# A nanobody against a Brix domain protein

How can a few loops grip a surface that offers exposed strand backbone, flat aromatic rings and charges of both signs? That is the problem posed by this site on a probable Brix domain-containing ribosomal biogenesis protein from a Candidatus Bathyarchaeota archaeon. All structures and binding effects here come from computational predictions, not from measurements.

The target sequence: MILLTTSRRPTRNVRTFCRDLSHVIPGTLRVNRGKLSRMGIAEKALELNAEKVAVIDRWKGGPGKIQLFRVVGGEGLKLIPPIIYLRGVTLRREIPGAIIRGRRIKSMAILESQGATSDIEKFKNACSEFFEIPIISQSEVLGGKYDAFMKIFTDKVGYLIVTFILLPEKIETGPRMKISHLIWETNHAG

The starting nanobody: QVKLEESGGGLVQAGGSLRLSCAASERISDDAAMAWFRQAPGAEREFVAVIMLIDDDTYYADSVKGRFTISRDNAKVTVYLQMNNLKREDTAVYFCAVAIPGFSVSKAEQYDYWGQGTQVTVSS

The predicted pose of the binder on its target:
């Protein structure tokens, strides 16, 4: 179980993005932040038997940063690299042809790509480990075992794009994330 | 095209302090990473510190954590590196750099714009 929540005082777009992720990534549960401290979130995660928490922080009214945490007993949240800085997101309702309601995704994989840079491969591995979803070949993705896959690629400008594709239709369902920076230097080994 | 100019380098005794400045020719995008790197003679450029202009969060190389502080002005035109308790190992040319975007902010190849560098020499 992985909890998805926001920073305190989230905007509508931040809440919607968090909900979109909870609907597309299996094994995730959205929890309202309210006035909970980081310790309060850790306690909530223990109540729900969640070992991991992702927190979506706002910037200029939209989602600006995602922080990934492991729950450490009743003692709090330990930050897991990378910290994900967002240039922007495209909500599922903003993606033409996306089916937002009535479809549950029960199985997901990350699409393996040939020739990806070491930075992209490192990020894929981090996503696979945190969200507990396998990295698989294109033939395995198309083999009918998965309801959707996470696609990770670089746009022409150099931003990292993460999106979700429904199978078997191969239709983008989103949400779509445009990532500006990844921070691996969290000093957690310090 | 952003142009970066470092200043504040010089000669300092071990245990002393220096403050470096990096002036940008124009306002930097809010989603940028601004960083300091350093290069000792015969070595590769080494990451020192970065500030994320989106939220002002900062990240440091282990070798300087607790001794160095990166900061910026509110106009996002100038970035600073406060260096305290300087050691001989800190002797290097210090470079200011900007990345938009970058997927490993500690890697020099991720940075698009660079200053000319300012020399810092720590004597015993």
């Amino acid at each position: 179980m992985i909890l998805l929540t926001t920073s305190r005082r989230p905007t509508r777009n931040v809440r919607t993005f968090c909900r979109d992720l909870s609907h597309v990534i299996p094994g995730t549960l959205r929890v309202n932040r309210g006035k909970l401290s980081r310790m309060g979130i850790a306690e909530k995660a223990l109540e729900l038997n969640a070992e991991k928490v992702a927190v979506i922080d706002r910037w200029k009214g939209g989602p600006g940063k995602i922080q990934l945490f492991r729950v450490v007993g009743g003692e709090g949240l330990k930050l897991i690299p990378p910290i994900i800085y967002l240039r922007g997101v495209t909500l599922r309702r903003e993606i033409p042809g996306a089916i937002i309601r009535g479809r549950r995704i029960k199985s997901m994989a990350i699409l393996e790509s040939q020739g990806a840079t070491s930075d992209i491969e490192k990020f894929k591995n981090a996503c696979s480990e945190f969200f507990e979803i396998p990295i698989i070949s294109q033939s395995e993705v198309l083999g009918g075992k998965y309801d959707a896959f996470m696609k990770i690629f670089t746009d022409k400008v150099g931003y990292l794009i993460v999106t979700f594709i429904l199978l078997p239709e191969k239709i983008e369902t989103g949400p779509r994330m445009k990532i500006s920076h990844l921070i691996w230097e969290t000093n957690h080994a310090g | 095209q952003v142009k970066l100019e470092e200043s504040g380098g010089g000669l300092v005794q071990a245990g002393g302090s220096l403050r470096l400045s990096c002036a940008a020719s124009e306002r930097i995008s809010d989603d940028a990473a601004m960083a300091w790197f350093r290069q000792a003679p015969g070595a590769e450029r080494e990451f020192v510190a970065v500030i994320m202009l989106i939220d002002d969060d900062t990240y440091y190389a282990d070798s300087v954590k607790g001794r160095f502080t990166i900061s910026r002005d509110n106009a996002k035109v100038t970035v600073y590196l406060q260096m305290n308790n300087l050691k001989r190992e800190d002797t290097a040319v210090y470079f200011c750099a900007v990345a938009i975007p970058g997927f490993s902010v500690s890697k020099a190849e991720q940075y698009d714009y660079w200053g000319q560098g300012t020399q810092v020499t720590v004597s015993s």

Numbering runs sequentially along each chain, without an antibody scheme. The binder's CDR1 and CDR2 loops lie near target Trp59 and Tyr85, while CDR3 runs along the strand around target His181. Each mutation is made in the binder, on the running best, which begins as the starting design.

## The loops around target Trp59 and Leu160

What does Asp30Trp/Met52Leu do? The modelled interface deteriorates sharply, and no reliable pose emerges. In CDR1, Asp30 rests on target Trp59 and forms a salt bridge with target Lys60; in CDR2, Met52 lies against target Tyr85, His181 and Ile183. Tryptophan removes a charge and leucine replaces a flexible chain with a branched one, so either could be responsible.

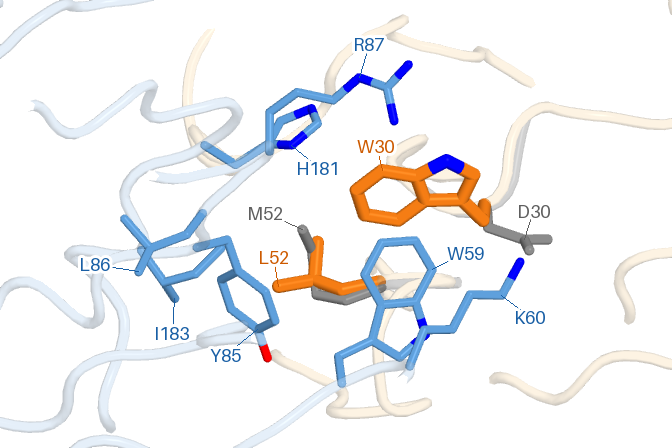
Asp30Trp/Met52Leu laid onto the earlier pose near target Trp59, Lys60 and Tyr85, with old side chains gray, new ones orange and target residues blue. These views use one predicted model apiece and draw its polar contacts as dashes; some don't hold up in repeat predictions, and the text doesn't count them.

How does Ile54Ser/Phe103Tyr fare? It is strongly favored by the calculation and becomes the running best. In CDR2, Ser54 still touches target Trp59 but gives up isoleucine's backbone hydrogen bond to it and the contact with target Tyr85. In CDR3, Tyr103 keeps phenylalanine's packing on target Tyr159 and Leu160 and adds hydrogen bonds to the backbone of target Gly158 and Leu160. A hydroxyl suits exposed backbone, but the credit belongs to the pair.

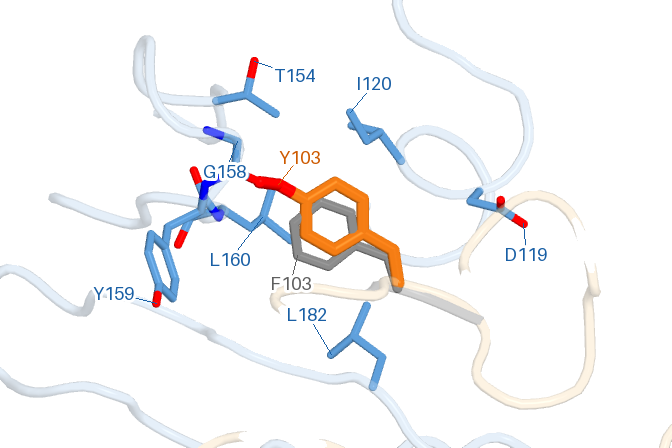
Phe103Tyr beside target Gly158, Tyr159 and Leu160.

What happens with Tyr103Val? The predicted outcome is essentially unchanged, and tyrosine stays. Valine loses the contacts with target Gly158 through Leu160 and rests against target Asp119, keeping the backbone hydrogen bond to target Trp184. The ring and its hydroxyl therefore appear dispensable.

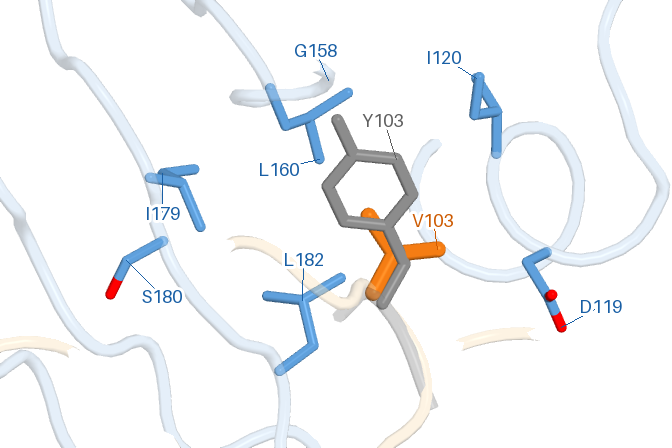
Tyr103Val among target Asp119, Gly158 and Leu160.

And Ser54Glu? This mutant underperforms badly in silico, with no dependable placement on the target. Serine sits against target Trp59. Glutamate would bring a negative charge to that ring, close to the binder's own Asp55 and Asp57, which may be unfavorable.

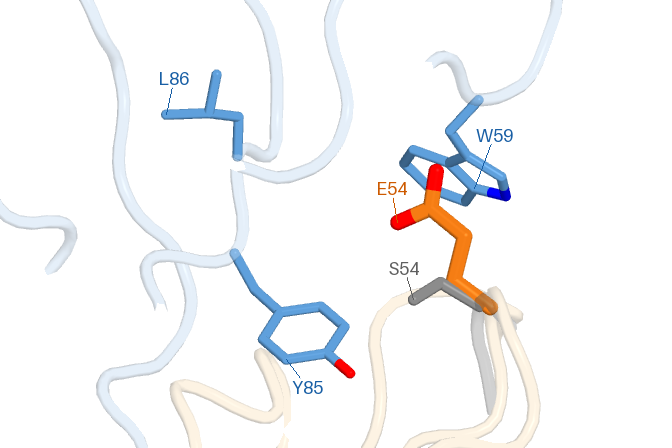
Ser54Glu overlaid on the earlier pose near target Trp59 and Tyr85.

## Around target His181 and Arg87

Does Ile100Val, the removal of one carbon in CDR3, matter? The modelled interface improves, making this the running best. Isoleucine only grazes target Tyr159 and His181, and valine brushes the same two plus target Arg87. Binder Tyr103 gains packing on target His181 but loses its hydrogen bond to target Gly158, while binder Asp31 sheds some contacts. The loop may settle differently, though the contacts do not clearly explain the gain.

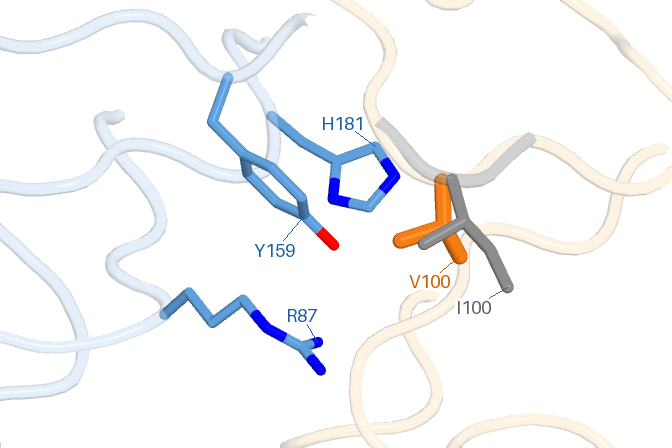
Ile100Val near target Arg87, Tyr159 and His181.

What follows from Asp31Val/Ser104Met? The pair is heavily disfavored by the calculation, which cannot settle on a pose. Asp31 in CDR1 touches target Trp59, pairs with target Arg87 and makes a backbone hydrogen bond to target His181. Ser104 in CDR3 barely reaches the target. Losing the salt bridge is a plausible cause, but so is crowding by methionine.

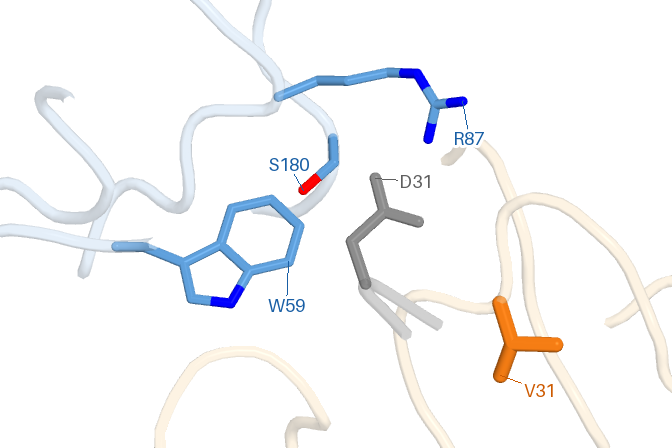
Asp31Val placed on the earlier pose beside target Trp59 and Arg87.

## The charged and polar contacts

How is Lys107His received? It is predicted to destabilize the complex severely, leaving its geometry uncertain. Lys107 in CDR3 forms a salt bridge with target Asp119. Histidine is shorter and mostly uncharged at neutral pH, so it probably cannot stand in.

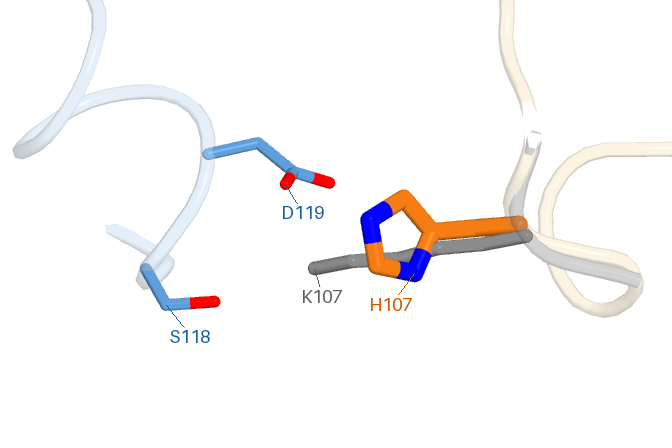
Lys107His superimposed on the earlier pose near target Ser118 and Asp119.

What about its neighbor, with Ser106Pro? The modelled interface deteriorates greatly, and no trustworthy arrangement is found. Ser106 touches and hydrogen bonds to target Glu185. Proline has neither a hydroxyl nor a backbone NH to donate, and its ring may also distort the loop.

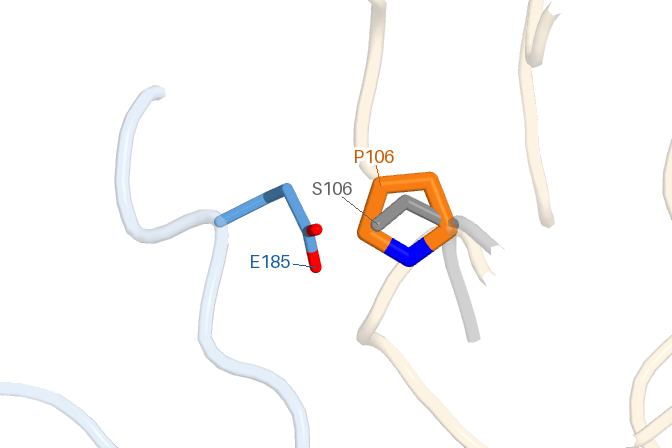
Ser106Pro laid onto the earlier pose beside target Glu185.

Back in CDR1, what does Asp30Leu do? It underperforms by a wide margin in silico. Aspartate packs on target Trp59 and Lys60 and pairs with the lysine, whereas leucine scarcely meets either. A few contacts gained elsewhere do not compensate. This single mutation suggests that the charge matters, which also fits the earlier mutant carrying Asp30Trp.

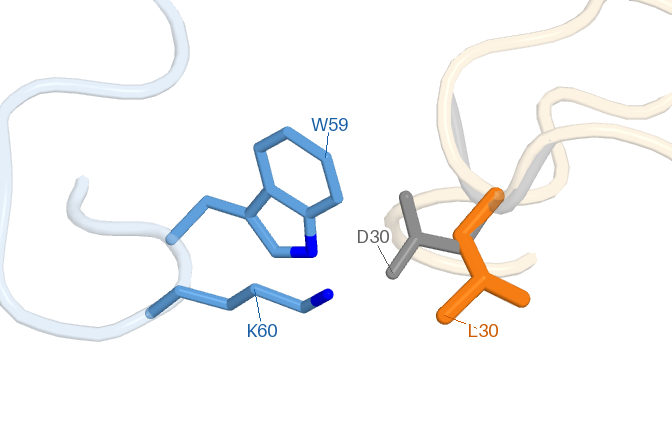
Asp30Leu beside target Trp59 and Lys60.

Where does Tyr59Leu/Ser106Asp lead? The calculation strongly disfavors it and yields no convincing complex. Binder Tyr59 in CDR2 spreads over target Ile83, Ile183, Glu185 and His188 and hydrogen bonds to target Tyr85. Leucine lacks both that breadth and the hydroxyl. Aspartate at 106 would also face target Glu185 with a like charge, so there are two plausible causes.

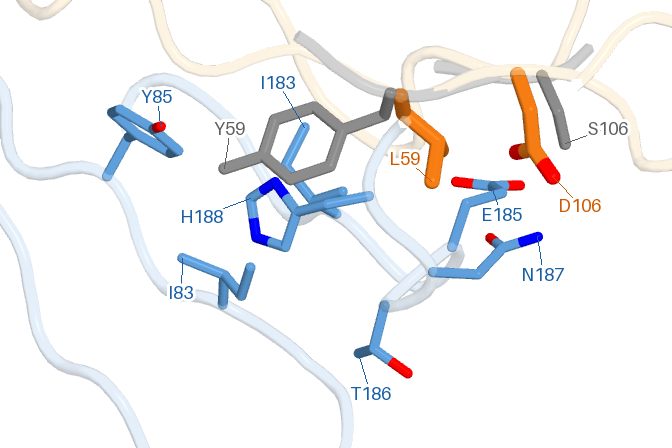
Tyr59Leu/Ser106Asp overlaid on the earlier pose near target Ile83, Tyr85, Ile183 and Glu185.

## CDR3 along the target strand

What is the effect of Pro101Ala/Gly102Pro? A large destabilization is predicted, and the binder finds no well-defined position. Pro101 packs on target Tyr159 and Ser180, while Gly102 makes backbone-to-backbone hydrogen bonds with target Ser180 and Leu182. Proline at 102 lacks the NH for such pairing and restricts the backbone, making it the likelier culprit, although it is not tested alone.

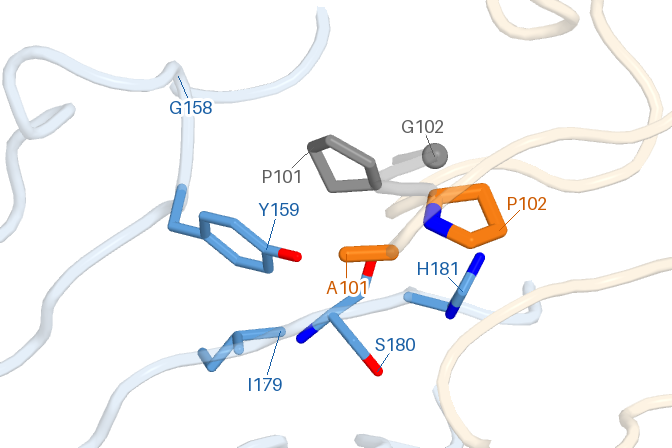
Pro101Ala/Gly102Pro placed on the earlier pose beside target Tyr159, Ser180 and His181.

How does Ser54Ile/Pro101Ser compare? The modelled interface deteriorates. Isoleucine regains its backbone hydrogen bond to target Trp59 and its packing on target Tyr85, and Ser101 touches the same residues as proline. However, binder Asp31 loses contact with target Trp59, and binder Tyr103 with target Ser180. Restoring old contacts does not guarantee a better prediction, and neither mutation can be singled out.

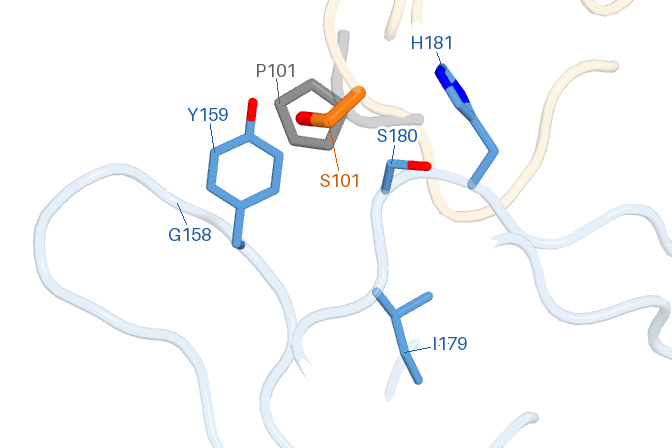
Pro101Ser near target Tyr159 and Ser180.

What comes of Ala33Thr/Tyr103Lys? This mutant falls far short of the running best in silico. In CDR1, Thr33 touches target His181 as alanine does. Lys103 abandons tyrosine's broad packing on target Tyr159, Leu160 and Ile179 through Leu182, making only a backbone hydrogen bond with target Leu182. Binder Ala99 and Gly102 each lose a hydrogen bond to the strand. Since valine is tolerated at 103, an unwelcome charge or the bulkier Thr33 seems a better explanation than the missing ring.

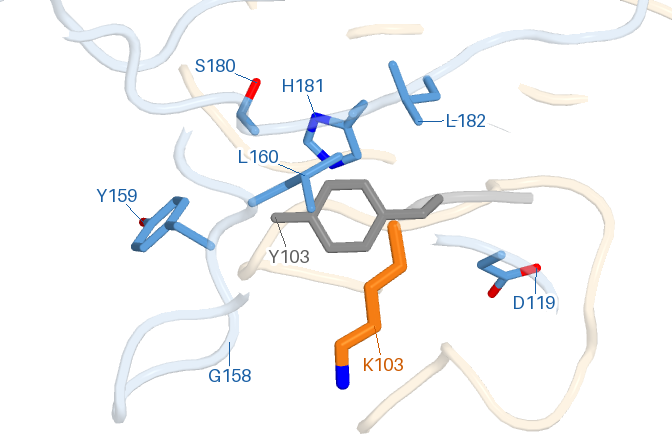
Tyr103Lys among target Tyr159, Leu160 and Leu182.

## The Tyr85 patch and the His181 strand

What does Ala32Lys/Asp55Ser bring? The calculation disfavors it markedly. In CDR1, residue 32 only skims target His181 before and after. In CDR2, Asp55 pairs with target Lys65 and both packs on and hydrogen bonds to target Tyr85, while serine retains just a faint touch on that ring. Binder Asp57 takes over the Tyr85 contacts, but binder Asp31, Ala33 and Ala99 lose contacts with target His181. The damage thus extends beyond the salt bridge and could stem from either mutation.

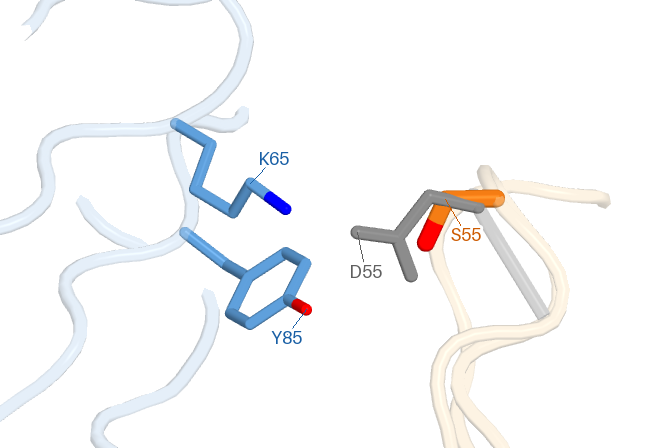
Asp55Ser beside target Lys65 and Tyr85.

And Ser54Asn/Asp57His? It is predicted to destabilize the complex substantially. Asn54 adds packing on target Tyr85 to the contact with target Trp59. His57, also in CDR2, gives up aspartate's salt bridge with target Lys65 and hardly touches target Ile83 and Tyr85. That lost pairing is the visible cost, though asparagine may contribute.

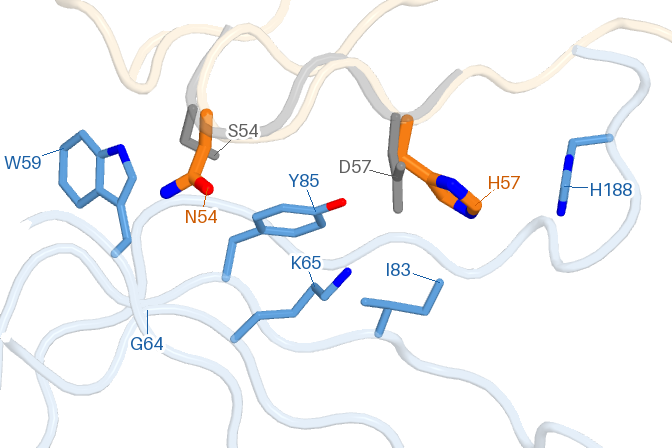
Ser54Asn/Asp57His near target Trp59, Lys65, Ile83 and Tyr85.

How does Ser54Gln/Pro101Arg turn out? It outperforms the running best in silico and takes its place. Gln54 packs on target Trp59 and Tyr85 and reaches the backbone of target Gly64 with a hydrogen bond. Arg101 keeps proline's contacts, extends over target Val157 and Gly158, and hydrogen bonds to the Val157 backbone. Binder Val100 and Gly102 gain backbone hydrogen bonds to target His181, as binder Ala33 and Ala99 let go of it.

Both new side chains are long enough to pack against the surface and still offer a donor to exposed backbone, which may explain their joint gain. Glutamine is also nearly the shape of glutamate, hinting that charge was the problem with Ser54Glu.

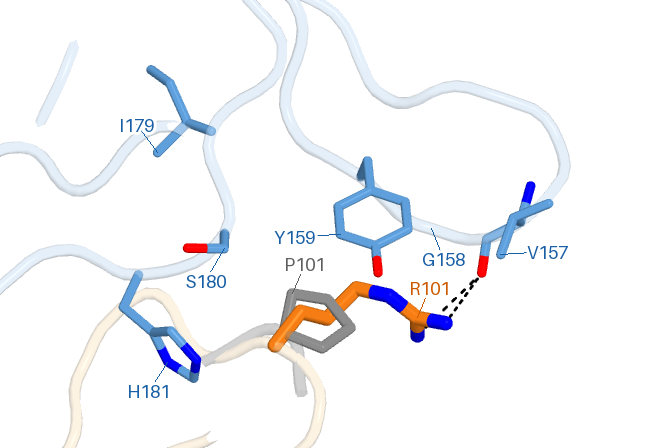
Pro101Arg beside target Val157, Gly158, Tyr159 and Ser180.

What happens on reversing a charge with Asp55Lys? The calculation sees little difference, and aspartate is kept. Lysine leaves target Lys65 and Tyr85, instead forming a salt bridge with target Asp57, hydrogen bonding to the backbone of target Arg58 and packing on target Trp59. The binder's own Asp57 picks up a hydrogen bond to target Tyr85. Either charge apparently finds a partner here, which serine cannot do in the same way.

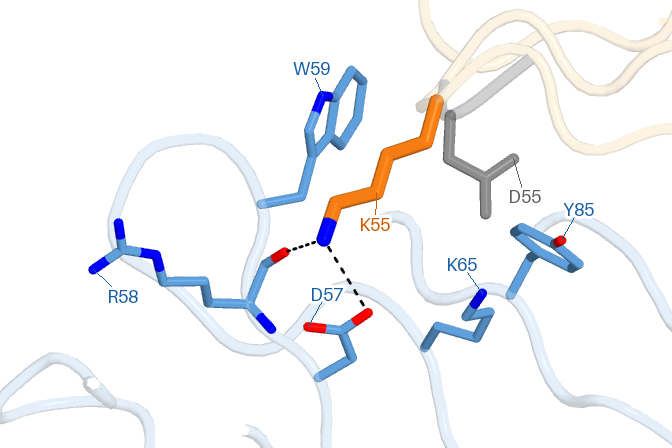
Asp55Lys among target Asp57, Arg58, Trp59, Lys65 and Tyr85.

Does Ala32Tyr make a difference? The modelled interface stays about level, so alanine remains. Tyrosine, like alanine, only brushes target His181, and binder Val100 loses its backbone hydrogen bond to that residue. There seems to be room for the ring but little for it to engage.

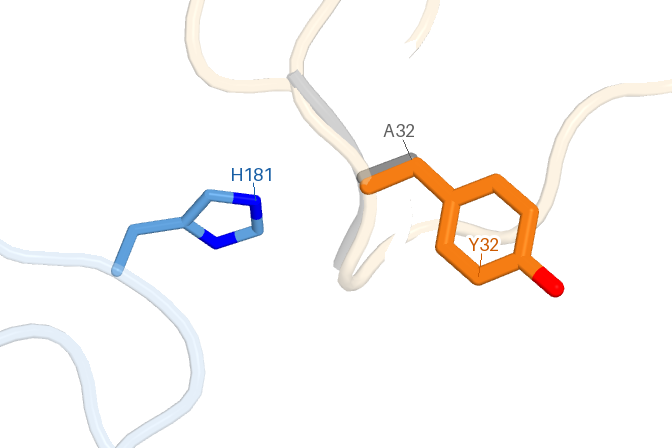
Ala32Tyr near target His181.

## The whole interface

The overall best design carries Ile54Gln/Ile100Val/Pro101Arg/Phe103Tyr relative to the start. It far outperforms the starting nanobody in silico, and its interface is modelled with confidence.

Its sequence: QVKLEESGGGLVQAGGSLRLSCAASERISDDAAMAWFRQAPGAEREFVAVIMLQDDDTYYADSVKGRFTISRDNAKVTVYLQMNNLKREDTAVYFCAVAVRGYSVSKAEQYDYWGQGTQVTVSS

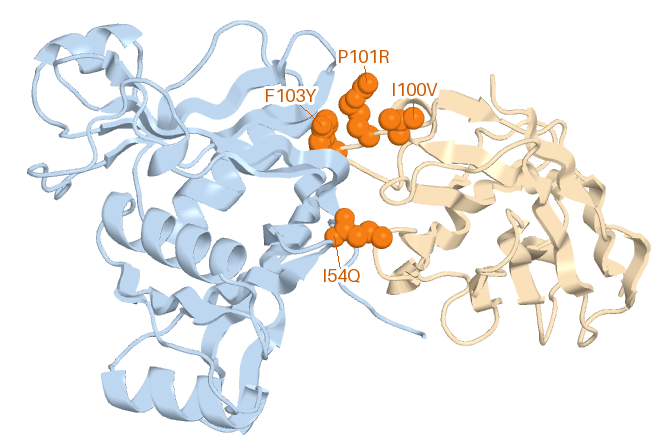
The final complex, with the target pale blue, the binder pale orange and side chains that differ from the start as orange spheres.

The predictions favor a CDR3 that pairs its backbone with target Ser180 through Leu182, using glycine at binder position 102. Beside it, they prefer valine to isoleucine at 100 and accept an uncharged residue, tyrosine or valine, at 103. Arginine at 101 and glutamine at 54 are favored together, both reaching exposed target backbone.

Around that core, the predictions favor matched polar partners. Single mutations support binder Asp30 against target Lys60, binder Lys107 against target Asp119 and binder Ser106 against target Glu185. Paired mutations give weaker support for binder Asp31 against target Arg87, binder Asp57 against target Lys65, and binder Met52 and Tyr59 over target Tyr85 and Ile183. Binder position 55 accepts aspartate or lysine, and 32 accepts alanine or tyrosine.

The calculations argue against glutamate at binder position 54, proline at 106, and uncharged replacements for Asp30 or Lys107. With less certainty, they also advise avoiding proline at 102, lysine at 103 and aspartate at 106.